Q: What chemical problem does this site on the quinol monooxygenase YgiN, from Negativicutes, pose for a nanobody?

A: It mixes flexible, oily methionines and aromatic rings with polar and charged groups. A binder has to cover the greasy surface without leaving buried polar atoms unpaired. The structures and binding effects described here may be plausible, but all are computed and none is measured.

Q: The target sequence is: MNGIALEQKDKGVGKVVYMHRYEVIPEKLAKYQKLATQEARRAVNEDDGVLGMFVTAEHDAPNVIHTMEIYRDREAFEKYQASEACQTYMMEVMPMFSMTHMVENMPGNIVLSDKGIHKRLVTKD

The starting nanobody is: QVQLAESGGGLVQPGGSLRLSCSASGGIVVLSNVGWYRQAPGKQRELVASITLFGDGATNYADSVKGRFTISRDNVEKRVYLEMNNLKPEDTAVYYCNAKSLYEDYWGQGTQVTVSS

Folding the sequences together gives this model.
Amino acid sequence: MNGIALEQKDKGVGKVVYMHRYEVIPEKLAKYQKLATQEARRAVNEDDGVLGMFVTAEHDAPNVIHTMEIYRDREAFEKYQASEACQTYMMEVMPMFSMTHMVENMPGNIVLSDKGIHKRLVTKD
Amino acid sequence: QVQLAESGGGLVQPGGSLRLSCSASGGIVVLSNVGWYRQAPGKQRELVASITLFGDGATNYADSVKGRFTISRDNVEKRVYLEMNNLKPEDTAVYYCNAKSLYEDYWGQGTQVTVSS
């Protein structure tokens, strides 16, 4: 048995997950972190269909950022993308990314488990 | 959802020129890259030219079109152009506009370019 069989009849139930890797221009990292954490907190708290936004930095290269975004469904994802908050945020942070090829778009992941989504990962300063 | 529309394709003689245009409508998404791909019969779709919409606006061209094709954008009109000069029969293909966000690719329906006497 070499894999997990997915139940096809749950097509409208699946959460939408995006995972990204960014390189942030080092001189802009502090500003990026402030904006990204503020928008992640705002979106999860205020936008109903935004279930999670996780932002992490690589230990040995803190300007290399990994994110995971979880939406209730496709409609929720598209609603967030069209919102003024998202557009304002994206327009402000896009110039902060290094011009080297950094974004890896993982097409439509399927959630196999969300058991840990309610646990909080705490970053101590 | 973003919808892309191409125009400017057609029939042209070898050595001629065409200017393709791509416009976007529909959904509101911040885009990172825009470009042109082409697909000739029996071949795989290939990148022709692209332009990055953030940072320094870097362009990228397929080797087969360097020096003959130029990609450009009009930020006011939200359009992307492909100027194709010194066209060759090998450039005959369906040309597709492509736009990329940080999340997804968007594609137009394509426009036929035919280079023939």

How do they meet?

A: Numbering runs sequentially along each chain, with no antibody scheme. In the binder's CDR3, L102 lies against target Y22, M90, M94 and V103, and its backbone hydrogen-bonds to H20. Binder Y103 nestles among target Y18, H20, F77, Q81 and M90 and hydrogen-bonds to E69. Binder E104 forms a hydrogen bond with target Y18 and a salt bridge with R74. I28 and V30 in CDR1 and F54 in CDR2 rest on the target's helices.

Q: Each step mutates the parent, the best design so far. Do F54Y, L102E and Y103R compromise predicted binding?

A: Yes, severely, and no reliable pose emerges. F54Y adds a hydroxyl near target M94, while the CDR3 mutations put charges where leucine and tyrosine fill largely hydrophobic space. Burying charge is a likely cost, though the three effects cannot be separated.

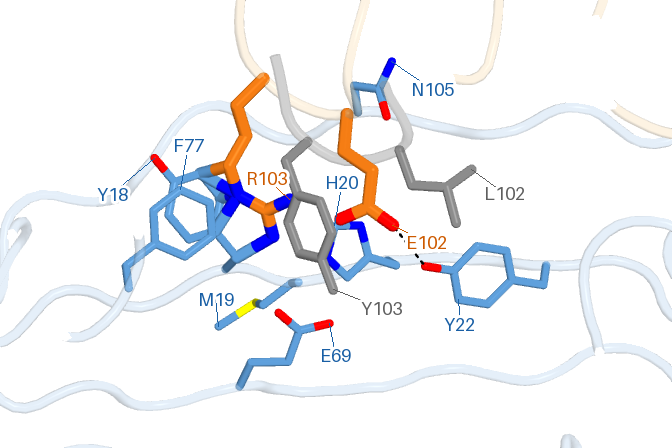
Y103R and L102E near target Y18, H20, Y22 and E69, with old side chains gray, new ones orange and target residues blue. In every panel, a dashed line is a polar contact in that particular model; only those that persist from model to model count as bonds in the text.

Q: Is the G55L, L102I, E104L variant predicted to bind more strongly?

A: No, it appears to bind far more weakly, with no dependable pose. Leucine cannot reproduce binder E104's bonds to target Y18 and R74, which may be the problem. However, L102I also reshapes a packed side chain, and G55L restricts a CDR2 position with no steady contact.

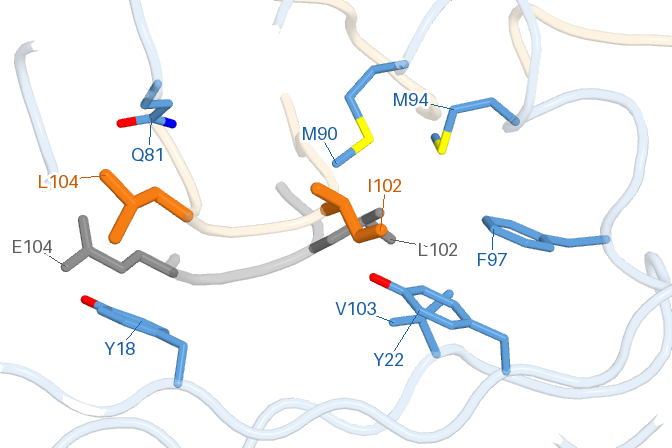
L102I and E104L with target Y18, Y22, M90 and M94.

Q: True or false: F54L, G55S and L102F would boost predicted affinity.

A: False; it stays about level, so the parent stands. Binder L54 still touches target M94, and S55 finds no lasting partner. F102 keeps the backbone bond to target H20 and the packing on Y22, M90 and M94, trading V103 for F97 and more contact with H20. This hollow seems able to take a ring.

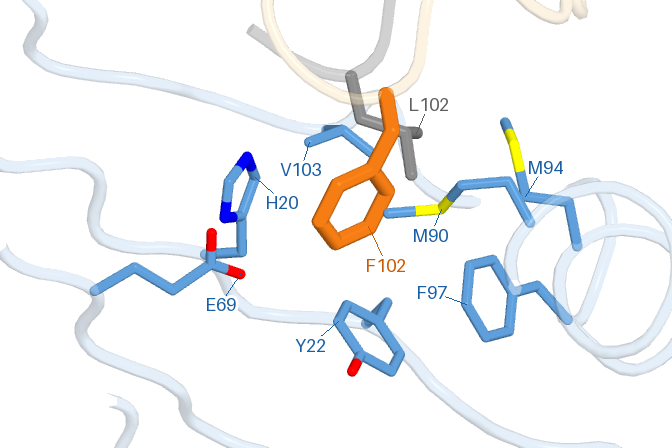
L102F among target H20, Y22, M90, M94 and F97.

Q: Do V30I, S32E and L102S compromise binding in the model?

A: Yes, badly, leaving no trustworthy pose. V30I adds bulk against the target helix bearing M90 and M91, S32E brings a charge near M94, and L102S removes most of a hydrophobic side chain. The last two plausibly suit this oily surface poorly.

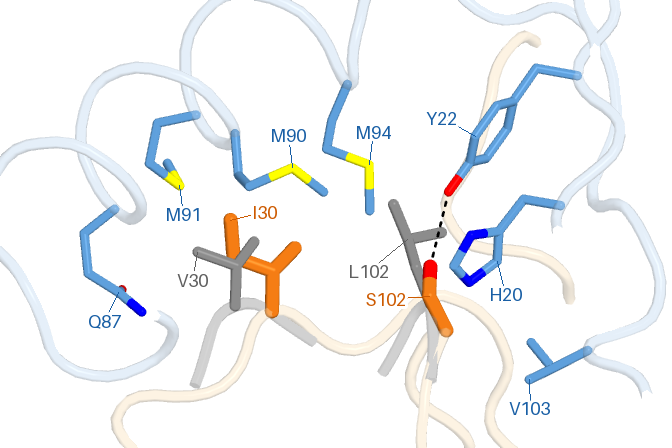
L102S and V30I with target Y22, M90, M91 and M94.

Q: Is the G55V, D56F, L102M variant predicted to bind more strongly?

A: No, it appears weaker, and its pose is uncertain. Binder G55 and D56 in CDR2 have no steady contacts to lose, and methionine keeps position 102 hydrophobic. The contacts offer no explanation, though replacing glycine with branched valine could strain the loop.

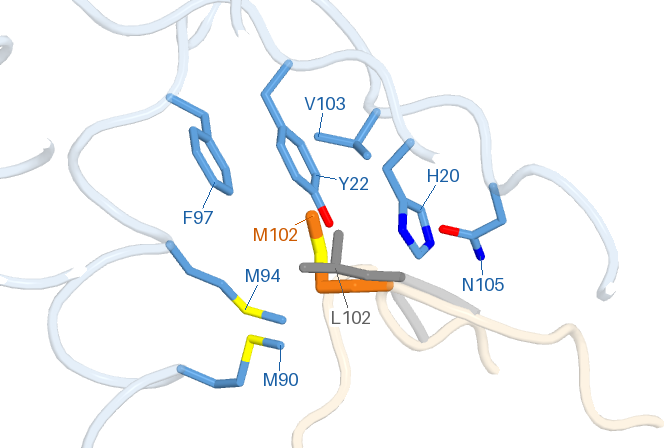
L102M near target H20, Y22, M90 and M94.

Q: True or false: S32Y, G55N and L102I would raise computed affinity.

A: True, it goes up, and this becomes the parent. In CDR1, serine only grazes target M94, whereas Y32 spreads over M94, M99 and M102. Binder N55 brushes target P95, F97 and M99, and I102 keeps the H20 backbone bond and the M90 and M94 packing. A broad ring on methionine is an appealing explanation, but the credit is shared.

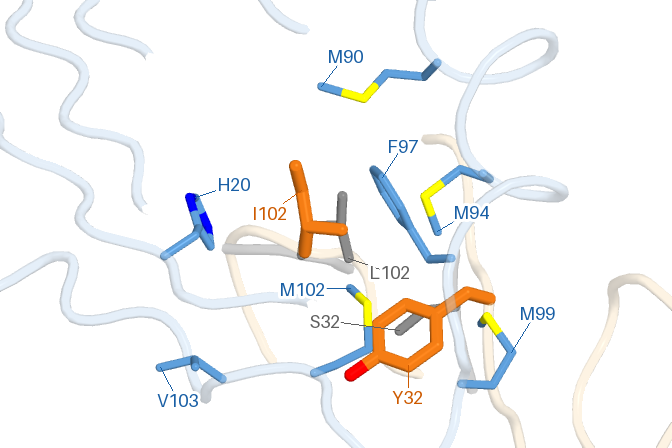
L102I and S32Y with target H20, M90, M94, M99 and M102.

Q: Do Y32V, N55V and Y106T compromise predicted binding relative to this parent?

A: Yes, greatly, and the pose cannot be placed with confidence. Valine is probably too short to cover the target methionines as Y32 does. Binder N55 and CDR3's Y106, near target Q81, make only light contacts, though their replacement may matter too.

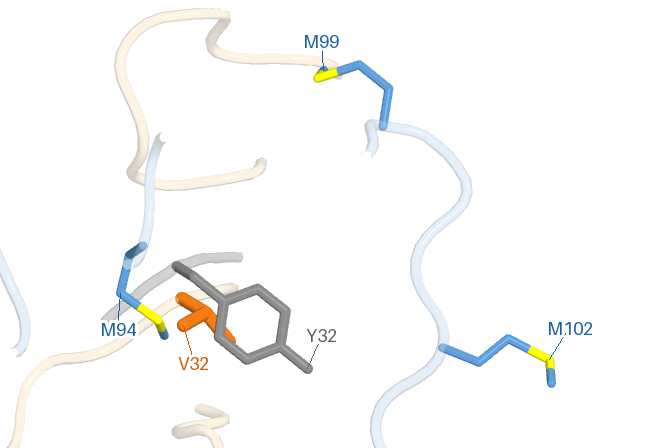
Y32V beside target M94, M99 and M102.

Q: Is the T52K, N55Y, Y103L variant predicted to bind more strongly?

A: No, it appears much weaker, without a credible pose. Y103L removes both the ring from the target's aromatic pocket and the hydroxyl that can pair with E69. In CDR2, T52K puts a charge where threonine touches target M99, and N55Y adds bulk nearby. Any of these could contribute.

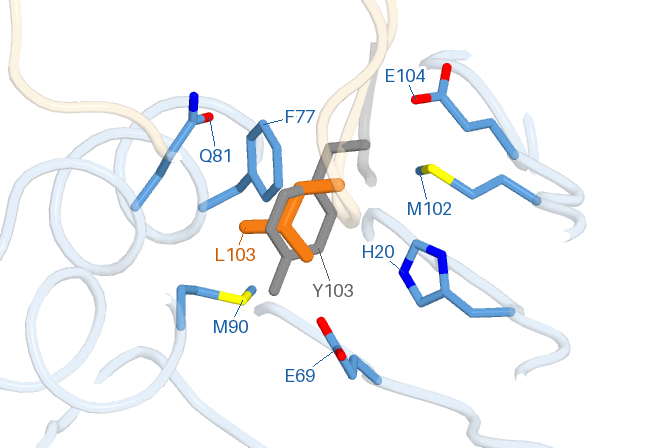
Y103L with target H20, E69, F77, Q81 and M90.

Q: True or false: I28T, Y103V and Y106H would boost modelled affinity.

A: False; it goes down. Binder V103 reaches only target Y18 and F77, losing tyrosine's wider packing and its hydrogen bonds to E69 and N105. H106 makes no steady contact, and binder V29 and I102 slip off target Q81 and M94, respectively. T28 gains a backbone hydrogen bond to target Q87, apparently too little to offset an underfilled pocket.

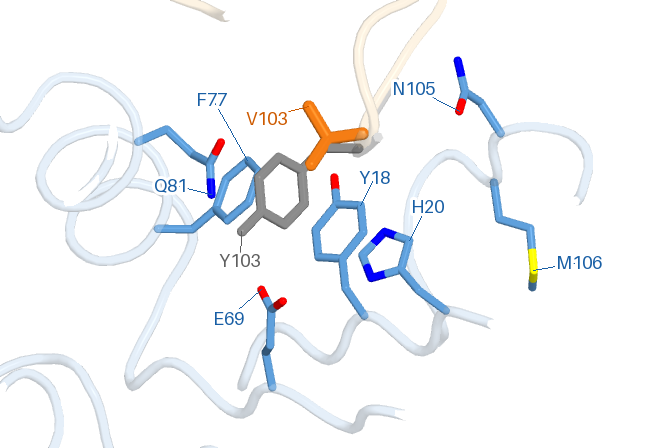
Y103V near target Y18, H20, E69 and F77.

Q: Do V30H, E104H and Y106T compromise predicted binding?

A: Yes, they do. Binder H30 hydrogen-bonds to target Q81 but leaves M91, and the neighboring CDR1 contacts rearrange. H104 only skims target Y18 and N105, giving up the Y18 hydrogen bond and the R74 salt bridge. T106 has no steady partner, and binder Y103 loses target M90. The new polar contact seems a poor exchange.

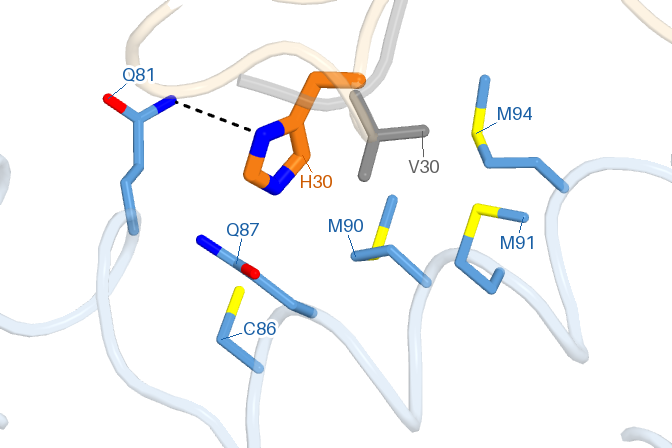
V30H with target Q81, Q87, M90 and M91.

Q: Is the Y32R, S101G, E104V variant predicted to bind more strongly?

A: No, it appears far weaker, and no convincing pose remains. Y32R puts a charge on the target's methionine patch, and E104V removes the carboxylate facing target R74. S101G removes a small side chain near target Q81 and may loosen CDR3. The blame cannot be divided.

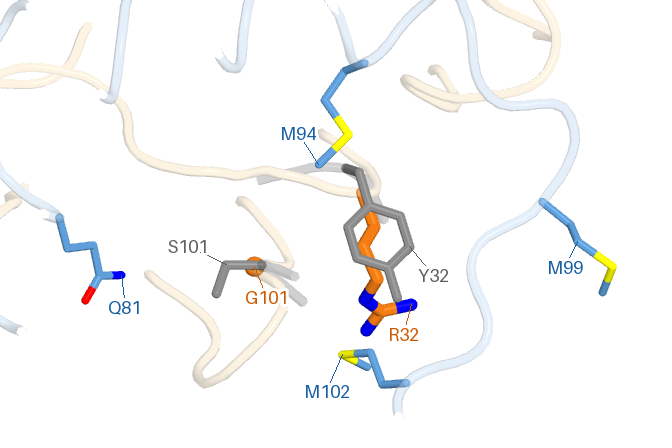
Y32R and S101G with target Q81, M94, M99 and M102.

Q: True or false: T52I alone would boost predicted affinity.

A: True, it rises, and I52 is carried forward. Both threonine and isoleucine touch target M99. Exchanging a hydroxyl for hydrocarbon may suit that neighbor, but no new contact accounts for the gain.

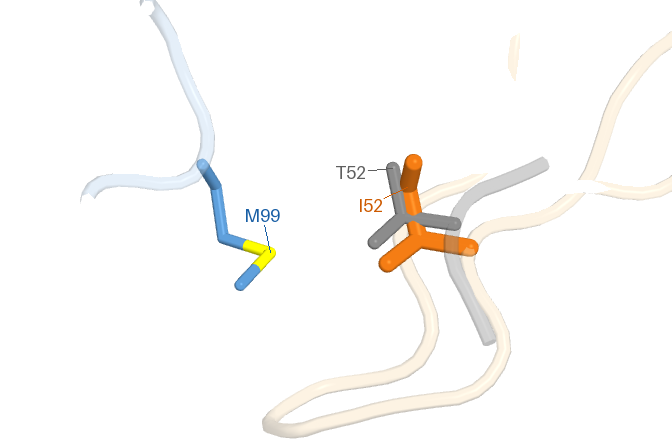
T52I next to target M99.

Q: Do S101N, I102V and Y106G compromise computed binding?

A: Yes, it weakens. Binder N101 grazes target Q81 as serine does, while G106 loses its light touch there. V102 keeps the H20 backbone bond and the packing on target Y22, M90 and M94, but no longer reaches V103. Valine may fill the hollow less well, or the glycine may make CDR3 floppier.

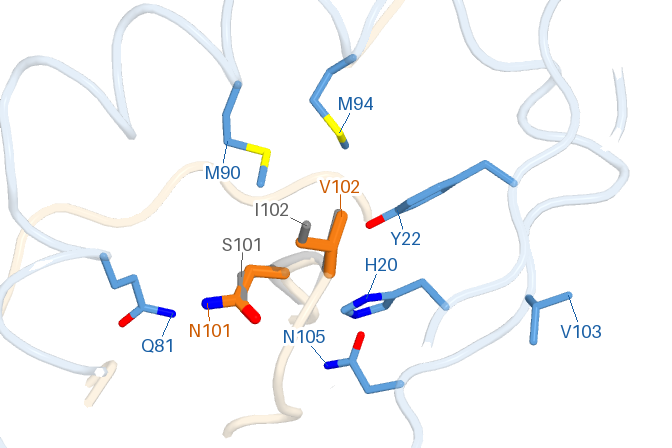
I102V and S101N with target H20, Y22, Q81, M90 and V103.

Q: Is the I28K, L31F, D105E variant predicted to bind more strongly?

A: Yes, it appears stronger and becomes the parent. Binder K28 rests on target Q87 as isoleucine does, presumably through its hydrocarbon stem. Positions 31 in CDR1 and 105 in CDR3 have no steady contact before or after. Binder I102 gains target M102, so a subtle loop adjustment is possible, but the cause is unclear.

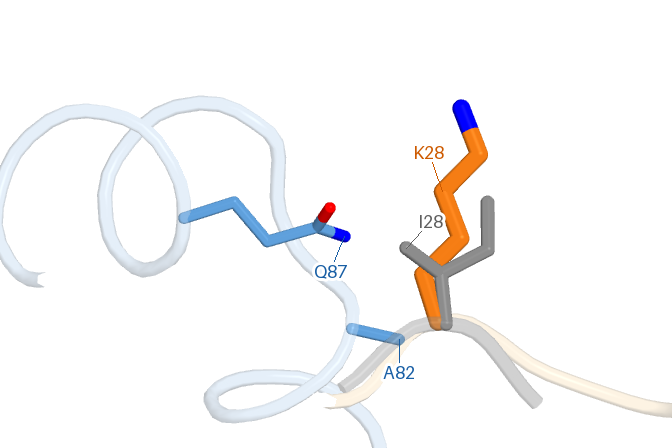
I28K beside target A82 and Q87.

Q: True or false: I52G would boost modelled affinity.

A: False; it stays about level, and I52 remains. Glycine gives up target M99, and binder I102 loses target M102, at no evident cost. That argues against M99 packing as the whole reason for the T52I gain; shedding threonine's hydroxyl may matter more.

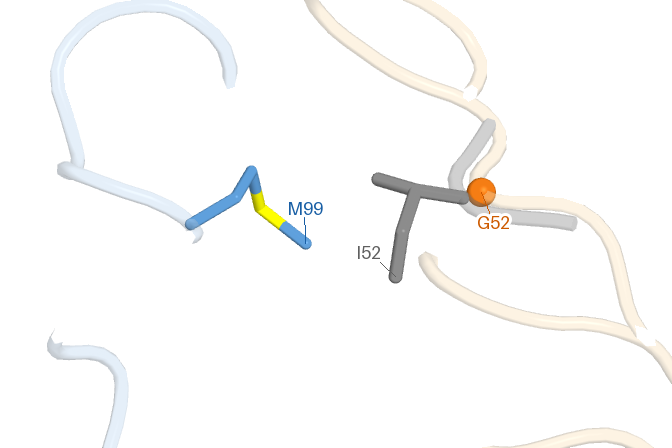
I52G next to target M99.

Q: Does F54L alone compromise predicted binding?

A: Yes, it does. In this parent, binder F54 spans target M91, M94, P95 and M99, while leucine holds only M94. Binder I102 also loses target M102, though S101 gains a backbone bond to N105. The ring's breadth appears to count. The earlier neutral result with F54L involves companion mutations and a parent whose F54 touches only M94.

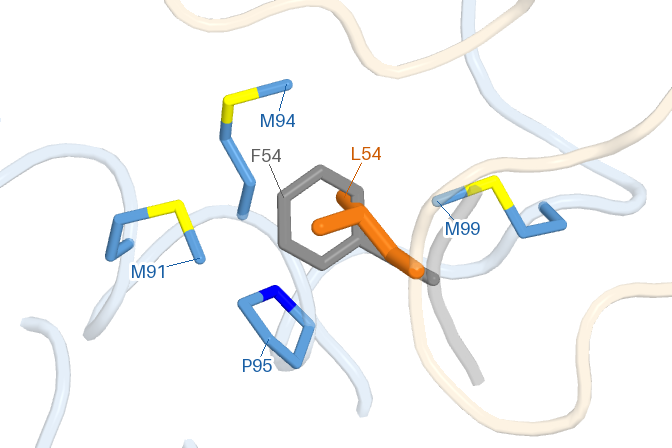
F54L with target M91, M94, P95 and M99.

Q: Is the Y32R, F54L, S101G variant predicted to bind more strongly?

A: No, it appears much weaker. Binder R32 forms a salt bridge with the target's E104 but abandons M94 and M102. L54 again holds only target M94, G101 leaves Q81, and I102 loses target M102. The salt bridge seemingly cannot make up for removing both rings from the methionines.

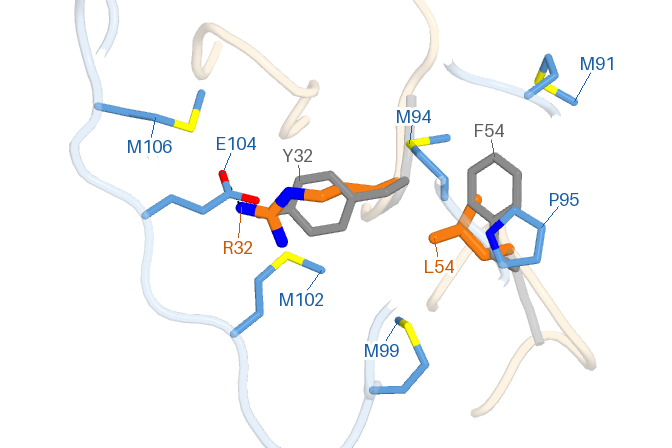
Y32R and F54L with target M91, M94, M99, M102 and E104.

Q: True or false: I52L would boost predicted affinity.

A: False; it holds roughly level, so the parent stays. Leucine touches target M99 as isoleucine does. Binder I102 gains a backbone bond to target N105, while binder N55 loses target P95. Position 52 seems indifferent to the branching.

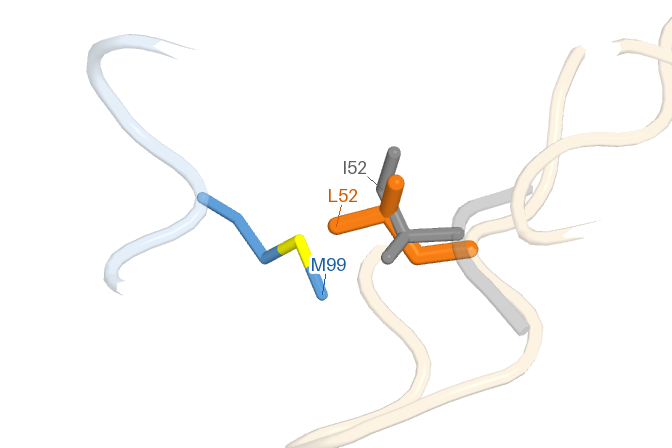
I52L next to target M99.

Q: Which design comes out best?

A: The one carrying I28K, L31F, S32Y, T52I, G55N, L102I and D105E. It is predicted to bind far better than the start, with moderate confidence in the interface. Its sequence is: QVQLAESGGGLVQPGGSLRLSCSASGGKVVFYNVGWYRQAPGKQRELVASIILFNDGATNYADSVKGRFTISRDNVEKRVYLEMNNLKPEDTAVYYCNAKSIYEEYWGQGTQVTVSS

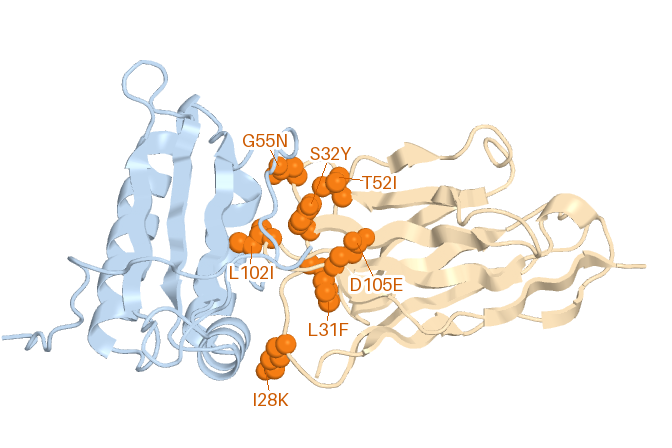
The whole final complex, with the target pale blue, the binder pale orange and side chains that differ from the start as orange spheres.

Q: What does this target want from a binder?

A: In CDR3, the predictions favor a sizeable hydrophobic residue such as isoleucine at 102, against target M90 and M94, with its backbone bonded to H20. They favor tyrosine at 103, filling the aromatic pocket and bonding to target E69, and glutamate at 104, facing Y18 and R74. These preferences rest on combined mutations.

Over the target's methionines, they favor rings at binder 32 and 54, with F54 tested on its own. Binder V30 covers target M90 and M91, and N55 reaches the backbone of F97. At binder 52, isoleucine beats threonine, yet leucine and glycine do about as well as isoleucine.

They disfavor putting charges on the oily patches, shrinking the side chains that cover them, and removing the acid opposite target R74. In these models, a new hydrogen bond or salt bridge does not rescue a design that gives up that packing.